# Mutations in a minibinder directed at a Rhodocyclales glycosyltransferase

The surface covered by the binder comprised a largely hydrophobic β-strand and the helices on either side of it, in a family 2 glycosyltransferase from Rhodocyclales. The target sequence may represent a single domain of that protein. All structures and effects described here were computed, and none was measured.

Target sequence: MHNAGMITVVIPARNEAASLRELLPRLATLMREAEIIVVDDGSADDTAAVCAESQVKHLRHHYSMGNGAAIKTGARAARGEVIVFLDARRPASTGRHPGHAWQV

Starting binder, 82 residues: MEELEIKGKLVYDFDDLKVYQISKKNLTKEQLERVEKAEEAAKKIGKGFKNVKIGEILLLEQRDKEGKIKKRAVALNINIEL

This is the structural model for those sequences.
């Protein structure tokens, strides 16, 4: 994963252990040659353990610094010429959607 | 017009690292192939989940204190709803 021209997947995460358990095996299968970096924005759940189990690079903030800071951290660490910022979320409650940005 | 082709919307400004929204037209053939591979992989990953959104193409430029390009990469936002 140190070859130029590779794809790096940067996954910002805060308290996303369940999501990562579903996502990371699929990434490992479907993007075998990609560098995978999880940027952990101060999680209090099992996020760190999930990253270790999946043997992905885990970059942790000591406290939540927001999604923009996670993007900066991942972008600085990425070695690929193409970077995929992958945001994978579960609906946390009834009616909550990540999707209001879609309206523009 | 390489320098003028980076006239997309500034999305993030981290001082030494700037992120712009750009068009696929600004990509080299090699960059486009890799982006399209990533988009295909995202669609396959998303088949087991509720939805996948493939966002716009981004250009990341990181410069040193003297203004020289330290890192330049093409990026893609992908949102997956589980």
């Amino acid at each position: 994963m140190h070859n130029a021209g590779m794809i790096t997947v940067v996954i910002p995460a805060r308290n996303e252990a369940a999501s990562l358990r579903e996502l990371l095996p699929r990434l490992a299968t479907l993007m075998r040659e990609a560098e995978i970096i999880v940027v952990d924005d101060g999680s209090a759940d099992d996020t760190a353990a999930v990253c270790a189990e999946s043997q992905v690079k885990h970059l942790r903030h000591h406290y939540s610094m927001g999604n923009g800071a996670a993007i900066k951290t991942g972008a600085r660490a990425a070695r690929g010429e193409v970077i995929v910022f992958l945001d994978a979320r579960r609906p946390a409650s009834t009616g909550r959607h990540p999707g209001h940005a879609w309206q523009v | 017009m390489e320098e003028l082709e980076i006239k997309g919307k500034l999305v993030y400004d981290f001082d030494d690292l700037k992120v712009y929204q750009i068009s696929k037209k600004n990509l080299t053939k090699e960059q486009l192939e890799r982006v399209e591979k990533a988009e295909e992989a995202a669609k396959k990953i998303g088949k087991g989940f509720k939805n996948v959104k493939i966002g716009e193409i981004l250009l990341l430029e990181q410069r040193d204190k003297e203004g020289k390009i330290k890192k330049r990469a093409v990026a893609l936002n992908i949102n997956i709803e589980l």

The binder's fourth strand paired with target residues E81 to R89 through backbone hydrogen bonds. Its first helix lay against target L27, L30 and M31, while its first strand and the following loop met the target helix spanning G68 to R76. A script chose the mutations, all in the binder, and each design was built on and compared with the best design so far.

## I45→V and V74→T

Helix residue I45 rested against target L27, L30 and M31, and V74 paired with target E81 and I83. With I45→V and V74→T, predicted affinity held steady, and the starting design was retained. Valine kept the hydrophobic contacts and added a backbone hydrogen bond to target R26, while threonine preserved the pairing. Both remained β-branched, which may explain the tolerance.

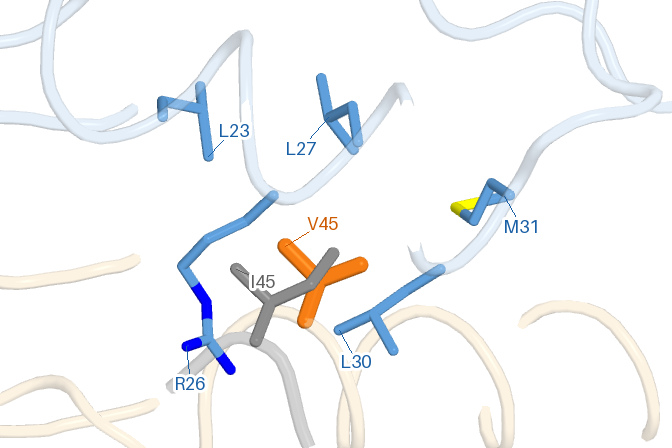
I45→V beside target L27, L30 and M31, with the old side chain gray, the new one orange and target residues blue. Each close-up shows one of several predicted models, with close polar atoms joined by dashes; the description keeps to bonds found in a majority of the models.

## F49→H and I80→W

Loop residue F49 lay against target E22 and R26; I80 contacted target L86 and A88 and paired with D87 and R89. F49→H with I80→W left predicted affinity far lower. Histidine only grazed the target, and positions 80 and 82 both lost their backbone bonds. Tryptophan was probably too bulky to let the strand lie flat, although histidine may have shared the cost.

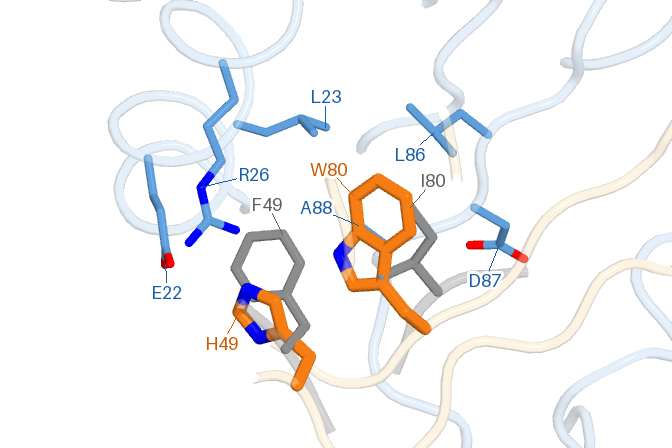
I80→W and F49→H near target E22, R26, L86 and A88.

## K71→F, I80→F and L82→E

K71 donated hydrogen bonds to the backbone of target A75, R76 and A78. Beyond I80 and its strand pairing, terminal L82 touched target S19, R89 and R90. When K71→F, I80→F and L82→E were modeled, they appeared to impair binding. Phenylalanine could not replace the lysine's hydrogen bonds, and neither F80 nor E82 paired with target R89. An aromatic residue at 80 had again accompanied a frayed strand end.

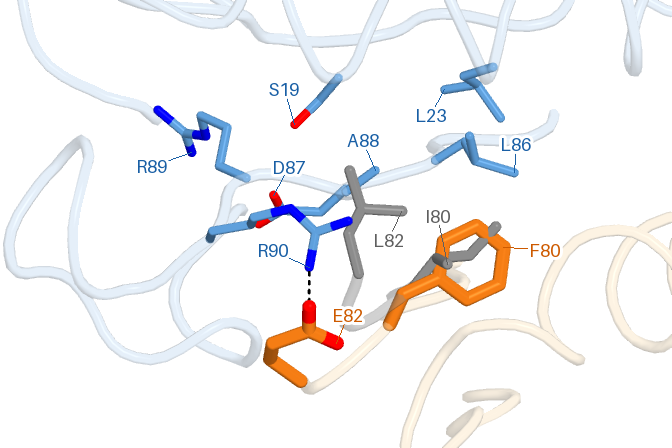
I80→F and L82→E near target L86, A88, R89 and R90.

## K53→S and L82→Q

K53 had no lasting contact with the target, whereas L82 leaned on target S19, R89 and R90. After K53→S and L82→Q, predicted affinity was about the same, and neither was kept. Glutamine merely brushed target S19 and A88, and the backbone bonds to R89 disappeared. These terminal contacts therefore seemed dispensable, and their loss an incomplete explanation for the earlier declines.

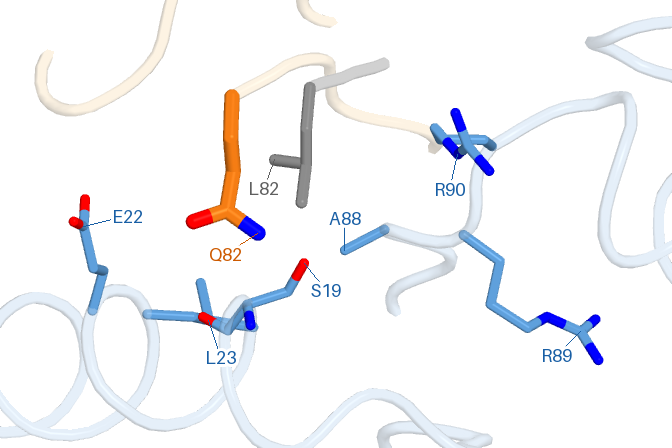
L82→Q near target S19, A88 and R89.

## Q62→M and L82→A

Q62, in the third strand, skimmed target R76, and L82 held its contacts around target R89. Q62→M with L82→A seemed to leave predicted affinity where it was, so the starting design stood. Methionine settled against target A75 and R76, while alanine hardly reached the target. Gains near target W102 may have offset the terminal losses.

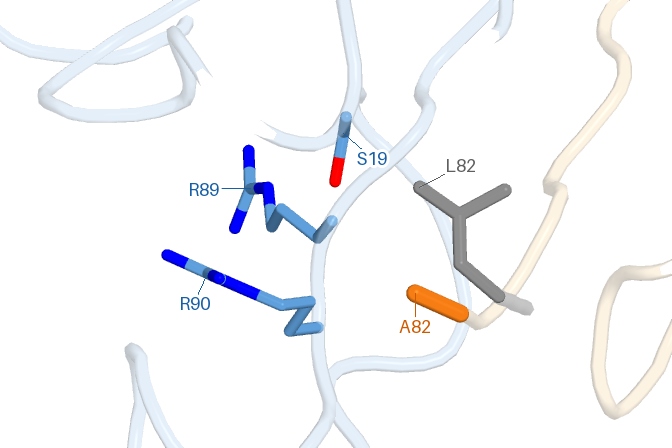
L82→A near target S19, R89 and R90.

## Q31→E and N79→T

Helix residue Q31 made no sustained target contact, and N79 lightly touched target D87. Modeling Q31→E and N79→T indicated stronger binding, and this became the best design so far. T79 lay against target R89, while E31 stayed clear of the interface. Threonine favors β-strands more than asparagine does and may have steadied the pairing, though its effect was not isolated.

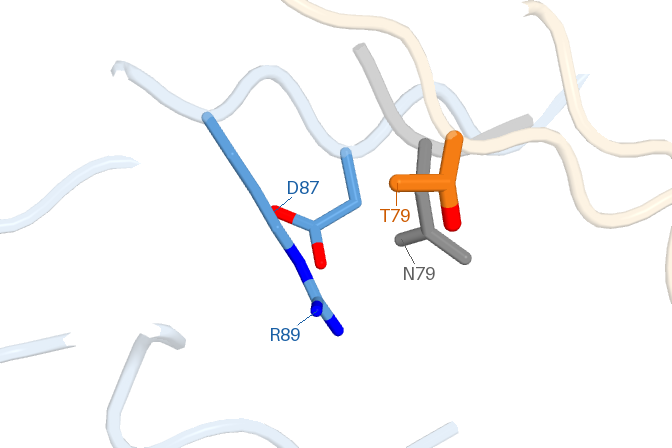
N79→T beside target D87 and R89.

## L60→W, A73→S and L82→A

L60 grazed target A75 and F85, A73 contacted target E81 and I83, and L82 reached target S19, L23, A88 and R90. With L60→W, A73→S and L82→A, predicted affinity fell. Tryptophan spread across target I71, K72, A75 and F85, but the binder shifted, and its Y12 and F14 lost their former contacts. Since L82→A had been tolerated before, crowding by tryptophan was a plausible cause.

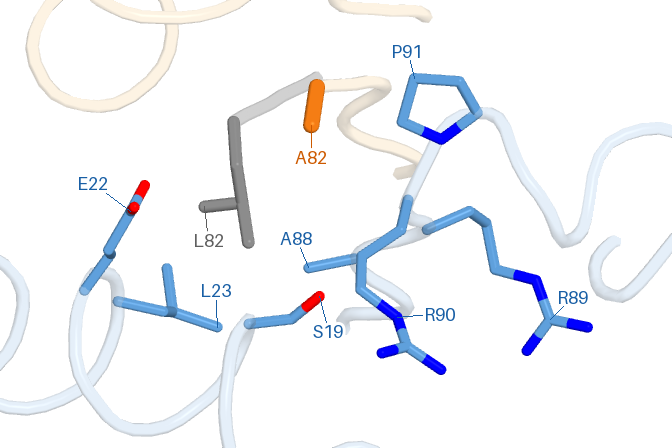
L82→A near target S19, L23, R89 and R90.

## F14→I, R34→N, V74→D and A75→Y

F14 covered target G68 and K72, R34 formed a salt bridge with target E81, V74 paired with the target strand, and A75 faced target I83 and F85. Together, F14→I, R34→N, V74→D and A75→Y left predicted affinity far lower. Tyrosine reached target W102, but isoleucine gave up most of the ring's contact and the salt bridge vanished. Aspartate kept the pairing, yet a new acid near target E81 was probably unfavorable, especially without the arginine.

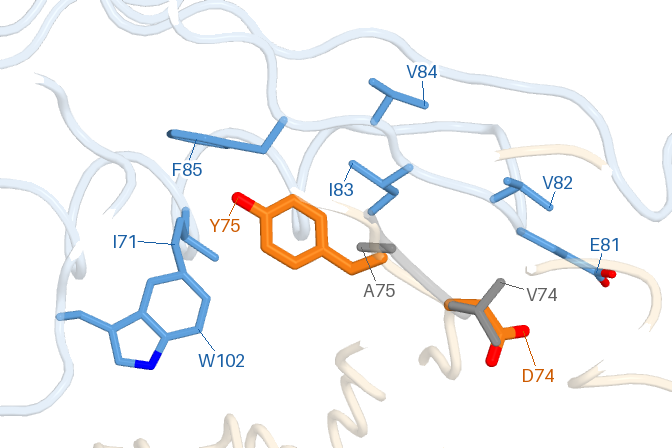
A75→Y and V74→D near target E81, I83, F85 and W102.

## K71→R and I80→V

K71 bonded to the backbone of target A75 and A78, and I80 sat against target L86 and A88. Modeled together, K71→R and I80→V appeared to leave binding unaffected and were not retained. Arginine extended the hydrogen bonding to target G80, and valine preserved the isoleucine's contacts. Each apparently supplied the chemistry of its predecessor.

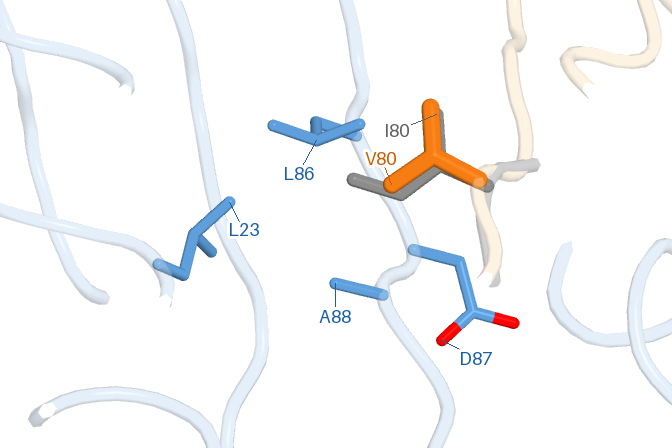
I80→V beside target L86, D87 and A88.

## A75→G, I80→V and E81→L

A75 met target I83 and F85, I80 met target L86 and A88, and the binder's E81 touched target P91. Through A75→G, I80→V and E81→L, predicted affinity rose, giving a new best design so far. Glycine made little contact, but binder L60 regained target F85; V80 kept its pairing and L81 stayed against target P91. As I80→V had been part of a neutral design, closer approach at 75 or a nonpolar residue at 81 seemed likelier explanations.

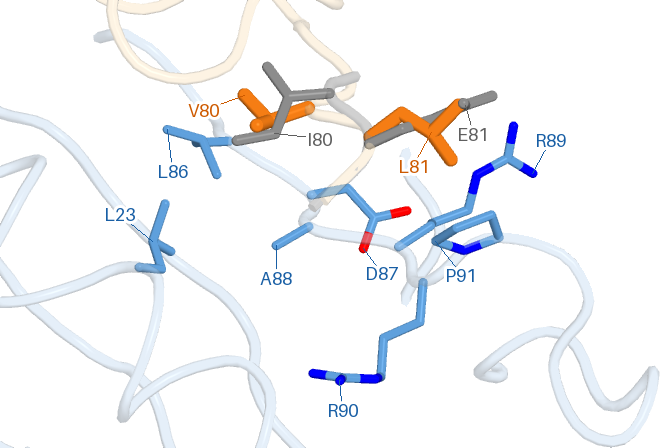
I80→V and E81→L near target L86, R89 and P91.

## A73→H and L76→T

A73 lay against target E81 and I83, and L76 paired with target I83 and F85. A73→H with L76→T seemed to lower predicted affinity. The pairing survived and histidine bonded to the backbone of target G80, but the binder's helix lost contacts at target L30 and M31. Removing leucine may have loosened the helix's support, although the contacts did not establish this.

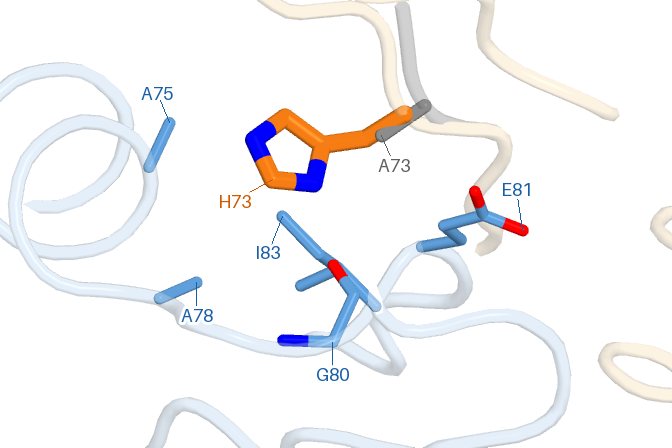
A73→H near target A78, G80 and I83.

## L58→F and L82→V

Third-strand L58 rested on target F85, and L82 on target S19 and A88. In the model, L58→F and L82→V weakened binding. Valine still touched target S19 and paired with R89, whereas phenylalanine had no stable contact. Given the earlier tolerance at 82, losing the fit against target F85 was the more probable cause.

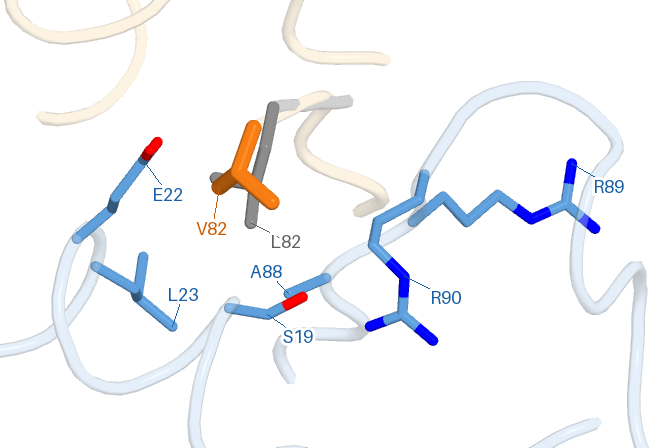
L82→V near target S19, L23 and R89.

## I45→L, I78→T and L82→S

I45 contacted target L27, M31 and L86, I78 covered target V84 and L86, and L82 touched target S19 and A88. With I45→L, I78→T and L82→S, predicted affinity fell sharply. L45 kept the same partners, but threonine lost target L86 despite an added hydrogen bond, and serine disengaged. A polar group at 78 probably suited this hydrophobic patch poorly.

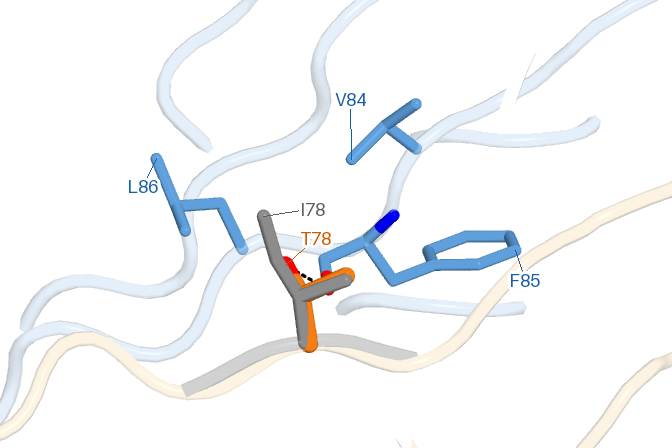
I78→T beside target V84, F85 and L86.

## T28→P, K71→R and A73→Q

Loop residue T28 was not engaged with the target, K71 bonded to the backbone of target A75 and A78, and A73 touched target E81 and I83. T28→P, K71→R and A73→Q left predicted affinity higher, and all were carried forward. Arginine bonded to the backbone of target A78, R79 and G80, and glutamine to that of A75 and G80. These flexible donors seemed well matched to carbonyls exposed at the helix end, though P28 may have contributed indirectly.

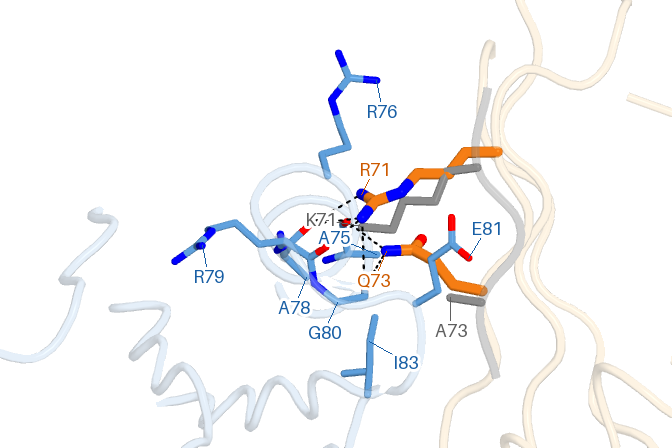
K71→R and A73→Q near target A75, A78, R79 and G80.

## Q62→E, L76→M and T79→H

Q62 brushed target R76, L76 paired with target I83 and F85, and T79 lay against target R89. Modeling Q62→E, L76→M and T79→H suggested weaker binding, even though glutamate formed a salt bridge with target R76. Methionine kept the pairing, while histidine exchanged target R89 for W102. Losing threonine's strand preference or leucine's shape may have outweighed the new charge pair.

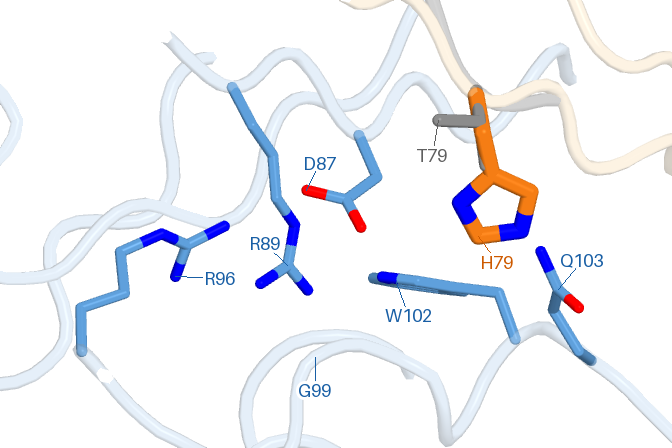
T79→H near target R89 and W102.

## E5→K, I6→V and N51→G

None of E5, I6 and N51 made persistent contact with the target. After E5→K, I6→V and N51→G, predicted affinity held steady, and the best design so far was unchanged. The replacements also remained outside the interface, which probably explained their lack of effect.

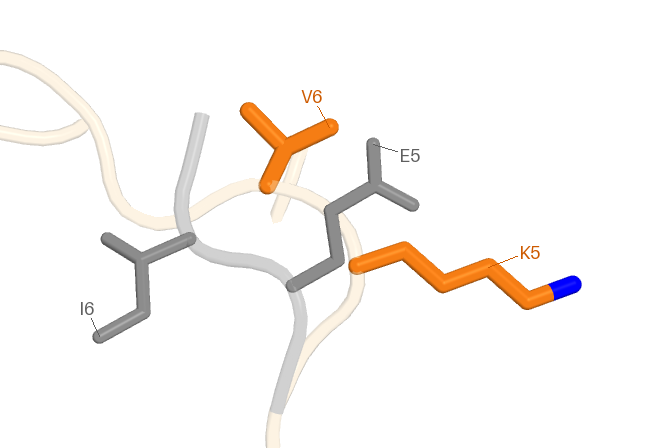
E5→K and I6→V, with no target residue close enough to be drawn.

## K18→P, K37→I, K44→Y and E56→S

K18 was uninvolved in the interface, K37 grazed target G5, I7 and V82, K44 touched target M31, and E56 touched target V104. K18→P, K37→I, K44→Y and E56→S appeared to raise predicted affinity and were all adopted. Isoleucine settled on target I7 and tyrosine on L30 and M31, while P18 and S56 made little or no contact. Replacing helix lysines with hydrophobic surface plausibly suited these nonpolar partners, although no mutation was tested alone.

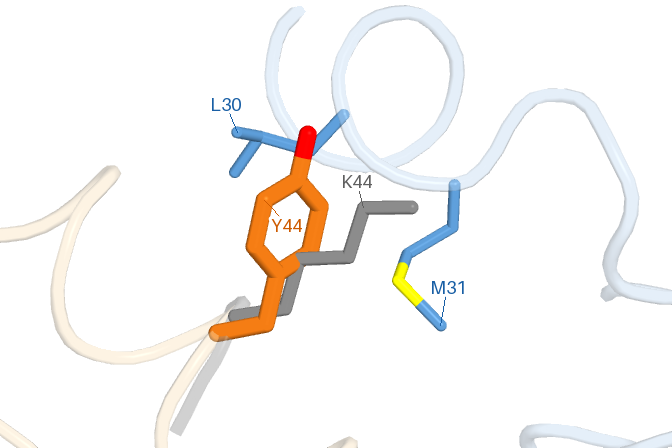
K44→Y beside target L30 and M31.

## Q21→L, R34→M and V74→F

Q21 skimmed target V104, R34 formed its salt bridge with target E81, and V74 paired with target E81 and I83. When modeled, Q21→L, R34→M and V74→F impaired binding. L21 made no lasting contact, F74 kept the pairing, and methionine touched target V82 but not E81. The lost salt bridge was a likely cause, though both designs lacking R34 also altered V74.

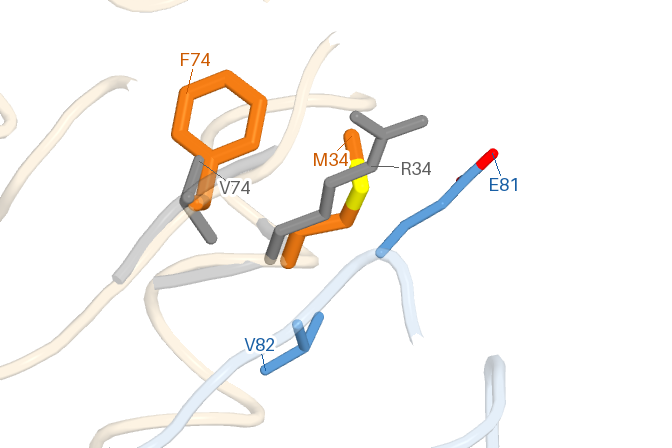
V74→F and R34→M near target E81 and V82.

## Y44→F, K53→P and Q73→P

Y44 covered target L30 and M31, K53 had no firm contact, and Q73 bonded to the backbone of target A75 and G80. With Y44→F, K53→P and Q73→P, predicted affinity dropped steeply. The binder could not be placed reliably, so no new contacts could be assigned. Proline lacks a backbone NH, and introducing it into the third and fourth strands probably disrupted the sheet.

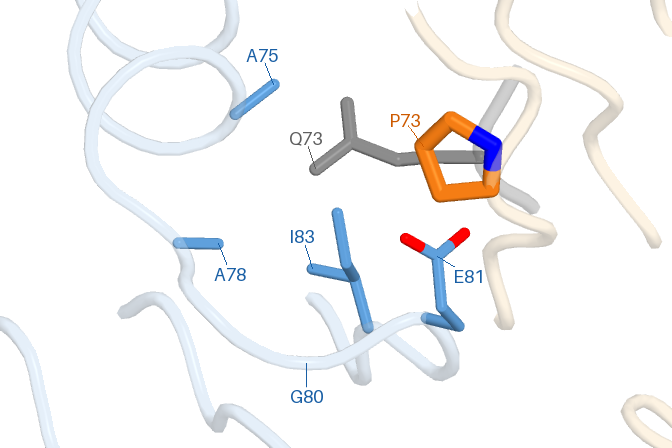
Q73→P near target A75, G80, E81 and I83.

## The resulting design

The best design overall was the one that introduced K18→P, K37→I, K44→Y and E56→S. It also inherited T28→P, Q31→E, K71→R, A73→Q, A75→G, N79→T, I80→V and E81→L. Its predicted binding was far stronger than that of the starting design, and its interface was modeled with confidence.

Final sequence: MEELEIKGKLVYDFDDLPVYQISKKNLPKEELERVEIAEEAAKYIGKGFKNVKIGSILLLEQRDKEGKIKRRQVGLNITVLL

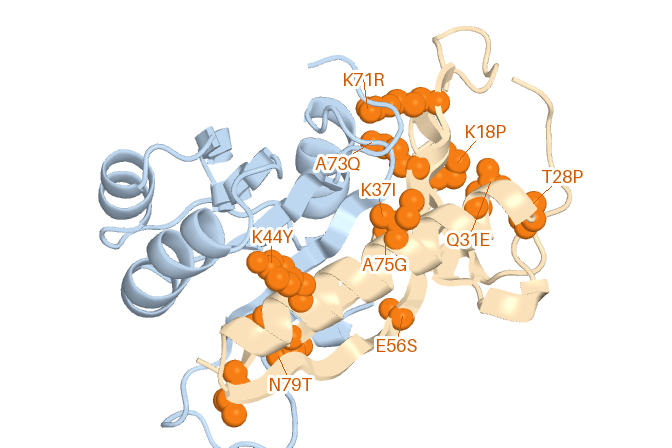
The final complex, with the target pale blue, the binder pale orange and side chains that differ from the start as orange spheres.

## What the target wanted from a binder

The predictions favored a strand paired with target E81 to R89 through binder positions 74, 76, 78 and 80. This strand did best with valine at 74, leucine at 76, isoleucine at 78, threonine at 79, a compact aliphatic residue at 80 and a very small one at 75. Position 82 was comparatively permissive.

Around the strand, the predictions favored hydrophobic residues at binder positions 37, 44 and 45 for target I7, L27, L30 and M31, leucines at 58 and 60 for target F85, and phenylalanines at 14 and 49 against the target helices. They also favored arginine at 34 opposite target E81, and flexible hydrogen-bond donors at 71 and 73 for the target backbone between A75 and G80.

Designs fared worse in the models with aromatic residues at 58, 60, 71, 74, 75 or 80, aspartate at 74, threonine at 78, or prolines at 53 and 73. Because mutations always came in groups, these preferences remained inferences about individual positions.